Scientist: The target is a Bifidobacterium AGE family epimerase/isomerase: MTAAYAPEAYVFGSPENHDLLEAESNELLHFGHRFPAPNGGSTWLDDRGNPDPSHGIQTWITCRMAHVYTLGAIHGEPDAEELVDKALDGLRGPLHDDVNGGWYPSITADGTPEAGKVCYTHAFVILAATSATLIGRPGATELLADALDTANAHFW

The starting design is a 65-residue minibinder: MGFFEELVDELLNASDEEQEEAIARIREKVKNKLREKNPDLSDEEIEEFTDLIVESVKLRVEILK

Computed backbone of the complex, before any changes:
Amino acid sequence: MTAAYAPEAYVFGSPENHDLLEAESNELLHFGHRFPAPNGGSTWLDDRGNPDPSHGIQTWITCRMAHVYTLGAIHGEPDAEELVDKALDGLRGPLHDDVNGGWYPSITADGTPEAGKVCYTHAFVILAATSATLIGRPGATELLADALDTANAHFW
Amino acid sequence: MGFFEELVDELLNASDEEQEEAIARIREKVKNKLREKNPDLSDEEIEEFTDLIVESVKLRVEILK
């Protein structure tokens, strides 16, 4: 049985925009569960939710997955907390610059951090860490403190 | 106090009646800061990133309650 999903239902500015945003979040929960890379963080996912490791791991996608699966955990989705933990593994590991502080935008497939740290990336790390803290995940409060310090001091 | 703490304080100190207005002010502050710090973002990216950042402010308020 082929379960192909295409997210073409979203209509920007429609009267049911609120319901469509809820439906989009539910679709991400279903679609994104295969996001984790082996050392944490999120790869790109193709149109069918299959990981594409050729793009490495991406900080903003990782952070969005931490938030999405936090919502999943609150709504009782099984294994959602484990998926949040996998996103945090990326943010506390390969995506973090342990030498200079802050977060790379991505790590390439061959393991090379993308040069140039970006202001909005650090806001996404705050979102991810806040979400994980809300549901009590290990390491989340430390990540949040670091993300706030870094964003406020260097990027925002 | 840093930028994000100021936003959280603003929403945390807003009354229930003031919540929508506080969120609107916070939203405008975030959009203005994103444009300042990230001049190459499209208007669509600005709106999307603003929504997510405001969400993080709301969640931090929930943690502090």

Where does it sit?

Colleague: On a largely hydrophobic, helical surface that includes target Cys119, Tyr120, Ala123, Phe124, Ile126, Leu127, Thr130, Leu134 and Leu148, with Trp156 on a loop at the chain's end. All three binder helices take part. Every structure and outcome here is computed, and none is measured. Each mutant is compared with the template, meaning the best design so far, and residues numbered above 65 always belong to the target.

Scientist: Binder Asn38, in a loop, rests on Cys119, and Phe49, in helix 3, on Tyr120 and Phe124. What's the verdict on N38D+F49H?

Colleague: Unfavorable: weaker predicted binding. Asp38 only grazes Cys119, His49 loses Phe124, and binder Leu41 leaves Tyr120. More polar side chains may suit this hydrophobic patch poorly.

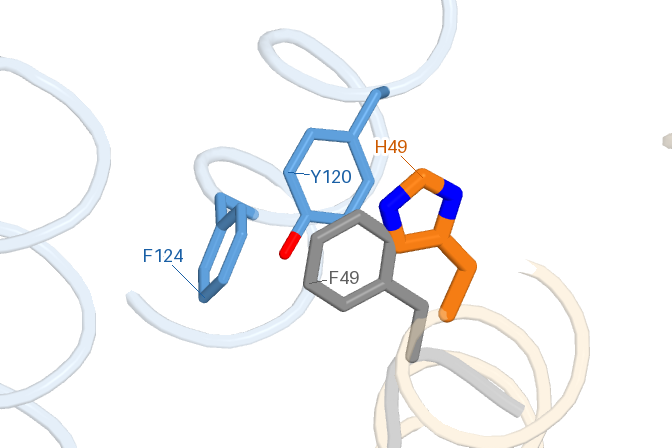
F49H beside target Tyr120 and Phe124, with the old side chain gray, the new one orange and target residues blue. The close-ups each come from a single predicted structure, whose polar contacts are dashed; only those that persist from model to model count as bonds in the text.

Scientist: Gly2 brushes Asn152, while Phe4, in helix 1, contacts Ala123, Ile126, Ala151, Asn152 and Trp156. Would G2L+F4Y bind more strongly or weakly?

Colleague: More weakly, by prediction. The binder shifts, with Leu2 on Asn152 and Tyr4 against Ile126, Leu148 and Trp156. Binder Leu41 and Ile53 each lose a contact, which may outweigh the gains.

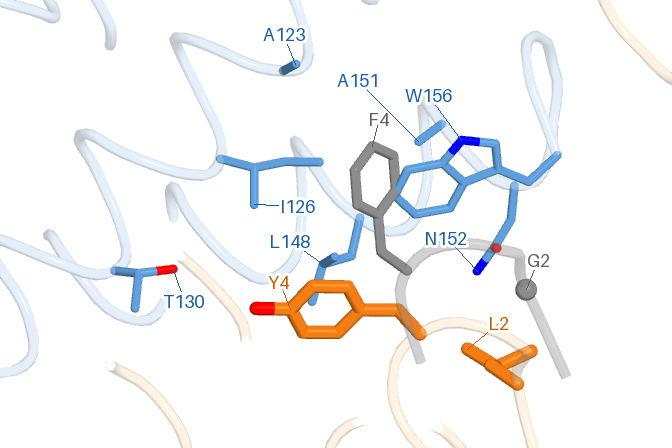
G2L+F4Y with target Ile126, Leu148, Asn152 and Trp156.

Scientist: Leu59, in helix 3, lies against Ser131. Is L59M good or bad for binding?

Colleague: Neither, in the model. Met59 also reaches His67, Thr130 and Leu134, but ordering its flexible chain may offset that.

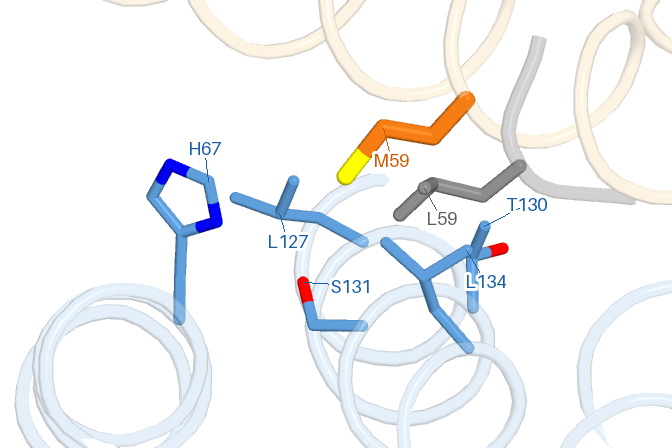
L59M with target His67, Thr130, Ser131 and Leu134.

Scientist: Phe4 still sits among Ala123, Ile126, Ala151 and Trp156, and Glu62, in helix 3, skims Leu134. What does F4Y+E62L do to the complex?

Colleague: It's predicted to strengthen it, and this becomes the template. The binder shifts, Tyr4 meets Ile126, Leu148 and Trp156, and Leu62 settles on Leu134. Binder Asn38 hydrogen-bonds to the Phe155 backbone, and Phe49 gains Cys119 and Trp156. Leucine plausibly suits Leu134 better than glutamate does, though neither mutation is isolated.

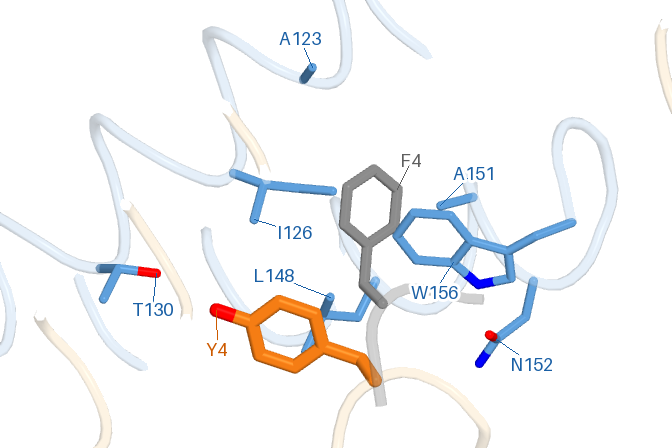
F4Y with target Ile126, Leu148 and Trp156.

Scientist: Ser56, in helix 3, touches Ile126 and Leu127. Would S56L hurt binding?

Colleague: Yes, it's predicted to hurt badly. No reliable bound arrangement emerges, possibly because leucine is too large for the gap.

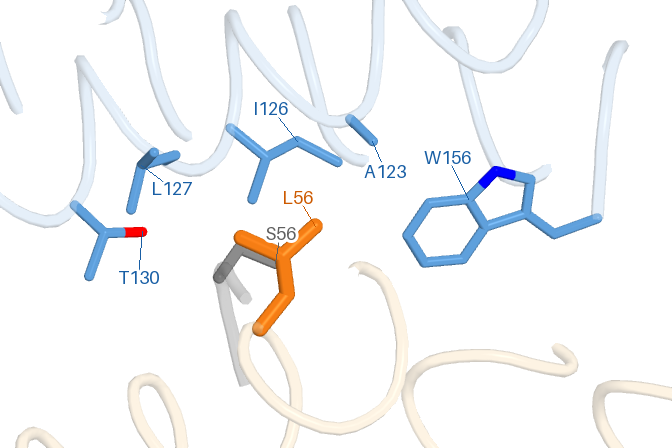
S56L with target Ile126, Leu127 and Thr130.

Scientist: Leu59 still contacts Ser131. What's the verdict on L59I?

Colleague: Favorable: stronger predicted binding, so the template takes it. Ile59 lies against Thr130 and Leu134, and binder Lys37 gains Phe155. Methionine reaches Thr130 and Leu134 too, so isoleucine's stiffer, branched shape may be the difference.

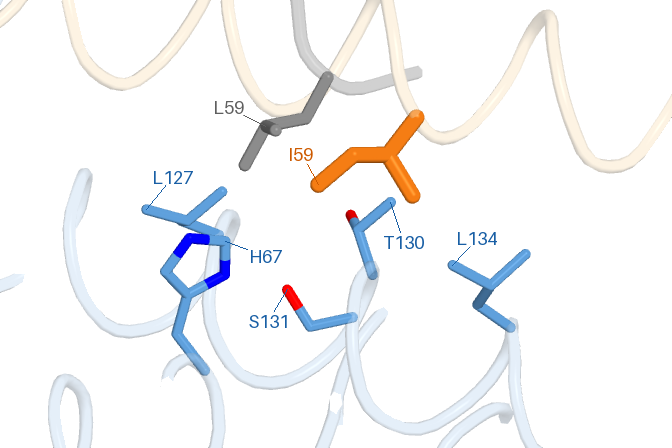
L59I with target Thr130, Ser131 and Leu134.

Scientist: Phe3, in helix 1, leans on Trp156, and Leu52, in helix 3, on Ala123 and Phe124. Is F3L+L52R a stronger or weaker binder?

Colleague: Weaker, as modelled. Both positions keep their partners, so their contacts don't explain it. Putting arginine's charge against a nonpolar surface could be the cost.

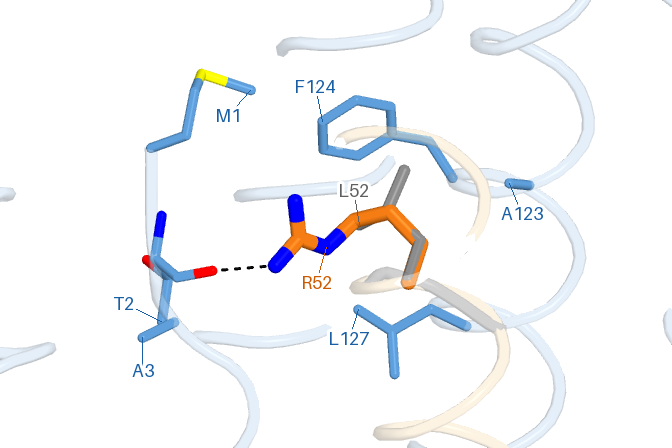
L52R near target Ala123 and Phe124, with the old binder overlaid on the new pose.

Scientist: Ser56 now touches Ile126, Leu127 and Thr130. Good or bad: S56M?

Colleague: Very bad, by prediction. Again the binder can't be placed with confidence, suggesting that even a flexible side chain of this size lacks room.

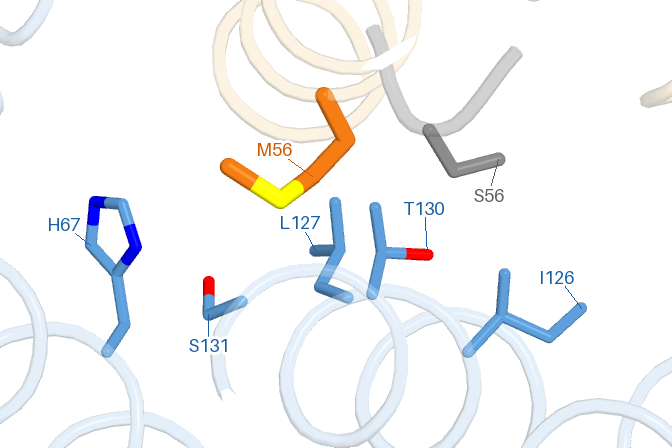
S56M with target Ile126, Leu127 and Thr130.

Scientist: In the loop, Asn38 bonds to the Phe155 backbone and Leu41 contacts Cys119. What does N38Q+L41W do to the complex?

Colleague: It's expected to weaken it. Gln38 bonds to the backbones of His154 and Phe155, and Trp41 spans Cys119 and Phe155, but binder Lys37 loses Phe155. The larger residues may crowd the loop.

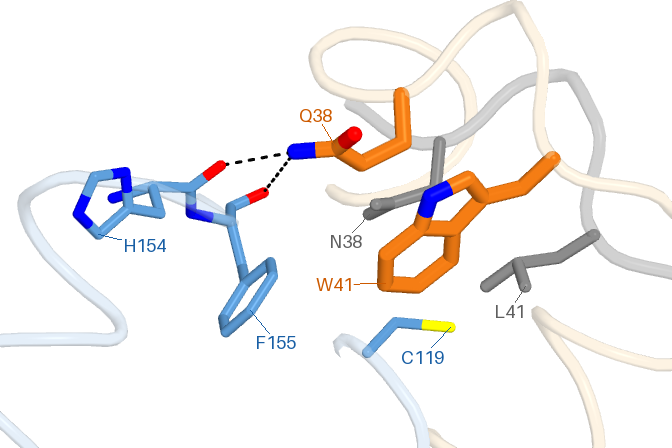
N38Q+L41W with target Cys119, His154 and Phe155.

Scientist: Ile63, late in helix 3, covers Thr133 and Leu134. Would I63T hurt?

Colleague: No, the model shows no real effect. Thr63 loses Thr133 but keeps Leu134, perhaps because it retains isoleucine's branching near the backbone.

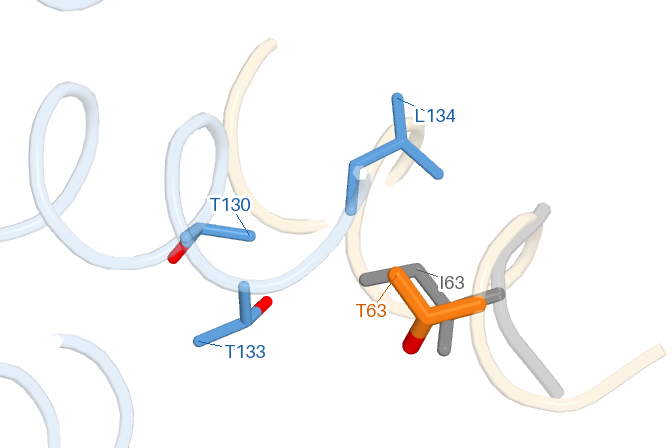
I63T with target Thr133 and Leu134.

Scientist: Glu44 and Asp51, in helix 3, have no lasting target contact. What's the verdict on E44H+D51A?

Colleague: Indifferent: no real predicted change. Neither replacement engages the target steadily, which probably explains it.

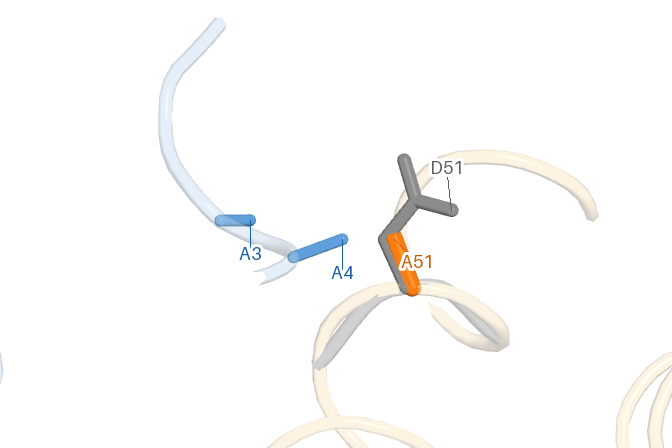
D51A near target Ala3 and Ala4, with the old binder overlaid on the new pose.

Scientist: Glu5, in helix 1, grazes Leu148, and Ile63 still covers Thr133 and Leu134. Stronger or weaker with E5F+I63L?

Colleague: The prediction is weaker. Phe5 rests on Leu148, while Leu63 loses Thr133. Threonine loses that contact harmlessly, so the contacts leave the cause open.

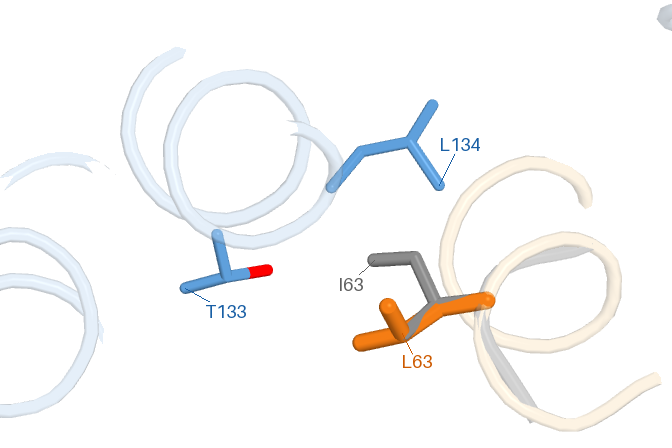
I63L near target Thr133 and Leu134, with the old binder overlaid on the new pose.

Scientist: Phe3 touches Trp156, and Tyr4 touches Ile126, Leu148 and Trp156. Good or bad: F3L+Y4W?

Colleague: Good, in the model, and it becomes the template. Leu3 keeps Trp156, Trp4 sits on Ile126 and Leu148, and binder Ser56 loses Ile126 but hydrogen-bonds to the Leu127 backbone. The broad indole may cover those aliphatic residues better, though credit belongs to the pair. It also makes arginine the likelier culprit in F3L+L52R.

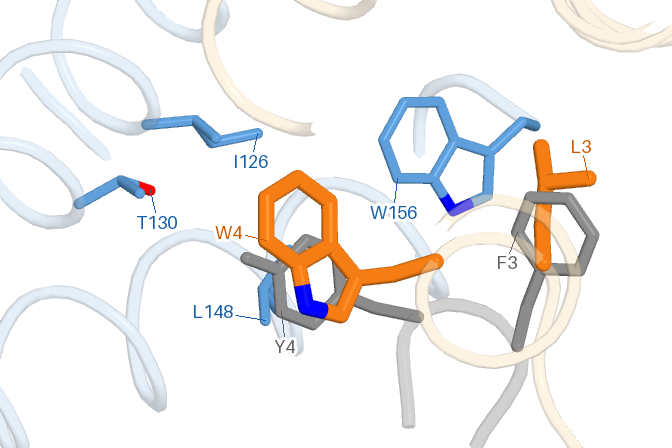
F3L+Y4W with target Ile126, Leu148 and Trp156.

Scientist: Asn38 bonds to the Phe155 backbone, and Leu52 contacts Ala123 and Phe124. What does N38Y+L52F do to the complex?

Colleague: It's predicted to weaken it greatly. Tyr38 keeps the bond and adds Cys119, while Phe52 trades Ala123 for Leu127. Binder Lys37, Leu41 and Ile53 each lose a contact, so the rings may be displacing their neighbors.

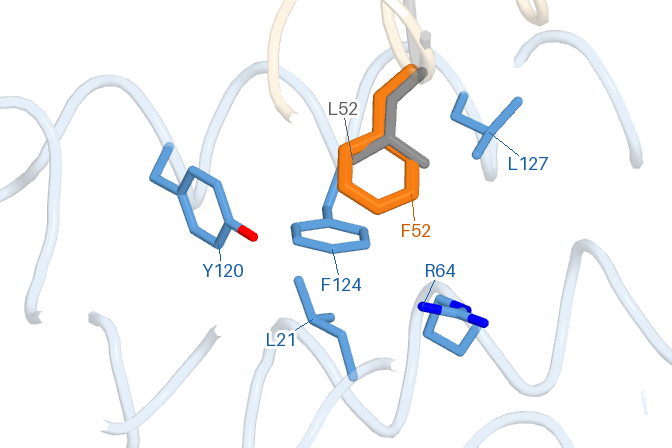
L52F near target Tyr120, Phe124 and Leu127, with the old binder overlaid on the new pose.

Scientist: Leu3 rests on Trp156 and Leu41 on Cys119. Would L3I+L41Y hurt?

Colleague: Yes, severely, by prediction. Both keep their partners, but binder Asn38 and Ser56 lose their hydrogen bonds to the target backbone. Either the ring in the loop or the new branching in helix 1 could be unseating the binder.

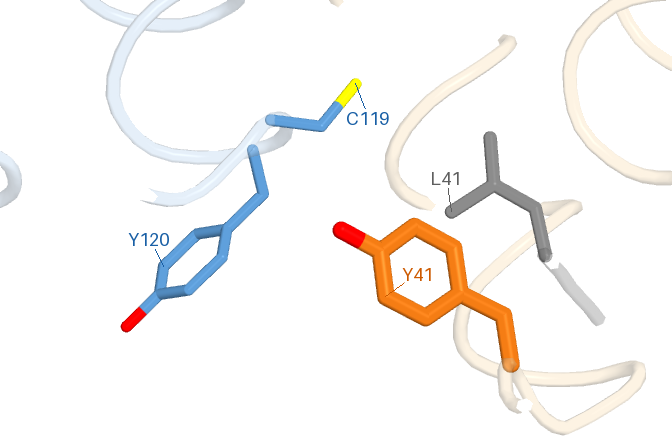
L41Y with target Cys119 and Tyr120.

Scientist: With Leu3 on Trp156 and Leu52 on Ala123 and Phe124, what's the verdict on L3M+L52Y?

Colleague: Unfavorable: much weaker predicted binding. Met3 keeps Trp156 and Tyr52 adds Tyr120, but the binder moves. Its Leu41 loses Cys119, and its Phe49 loses Ala123 and Trp156. Bulk at 52 is again a suspect.

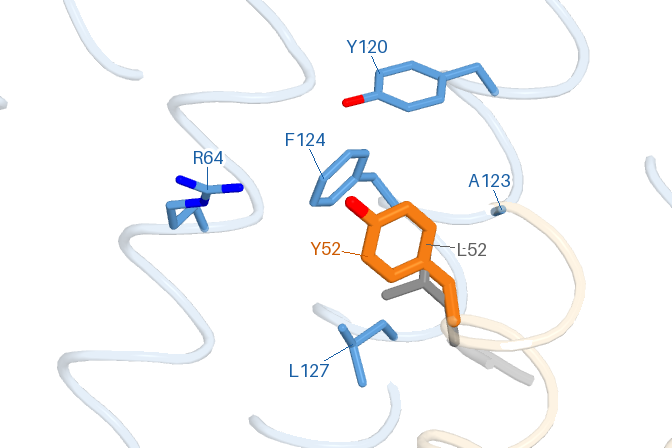
L52Y with target Tyr120, Ala123 and Phe124.

Scientist: Ser56 bonds to the Leu127 backbone, and Ile63 covers Thr133 and Leu134. Stronger or weaker with S56V+I63W?

Colleague: Far weaker in the model, with no trustworthy placement. Valine is larger than serine and lacks its hydroxyl, which fits the other results at 56, though tryptophan may contribute.

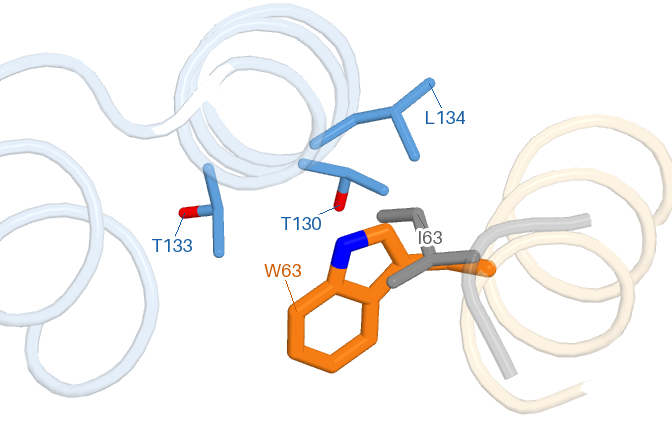
I63W with target Thr130, Thr133 and Leu134.

Scientist: Which design comes out best?

Colleague: The one carrying F3L+F4W+L59I+E62L, with a confidently modelled interface and far better predicted binding than the start: MGLWEELVDELLNASDEEQEEAIARIREKVKNKLREKNPDLSDEEIEEFTDLIVESVKIRVLILK

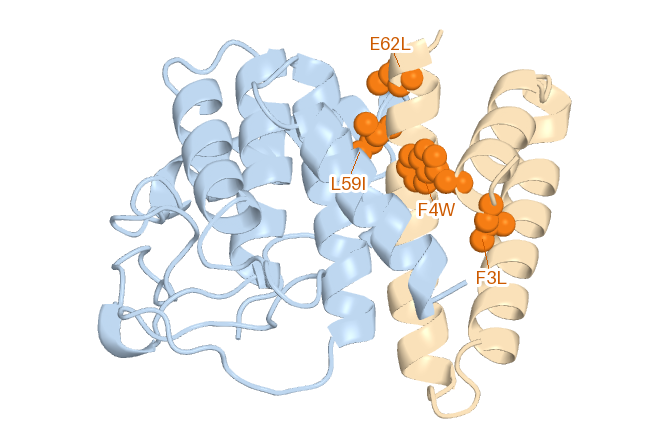
The final complex, with the target pale blue, the binder pale orange and side chains that differ from the start as orange spheres.

Scientist: So what does this target want from a binder?

Colleague: The predictions favor close-fitting hydrophobic side chains. On the binder, that means tryptophan at 4 against Ile126 and Leu148, paired with leucine at 3 on Trp156. Along helix 3, Phe49, Leu52 and Ile53 surround target Ala123, and Ile59 fits against Thr130 and Leu134. Leucine at 62 arrives in a favorable pair but holds no steady contact in the final model, while 63 accepts isoleucine or threonine.

They also favor two small polar residues, binder Asn38 and Ser56, bonded to the target backbone. The clearest thing to avoid is a larger hydrophobic residue at 56. Rings at 41 or 52, arginine at 52, histidine at 49 and replacements for Asn38 also look unfavorable, though each appears only alongside another mutation.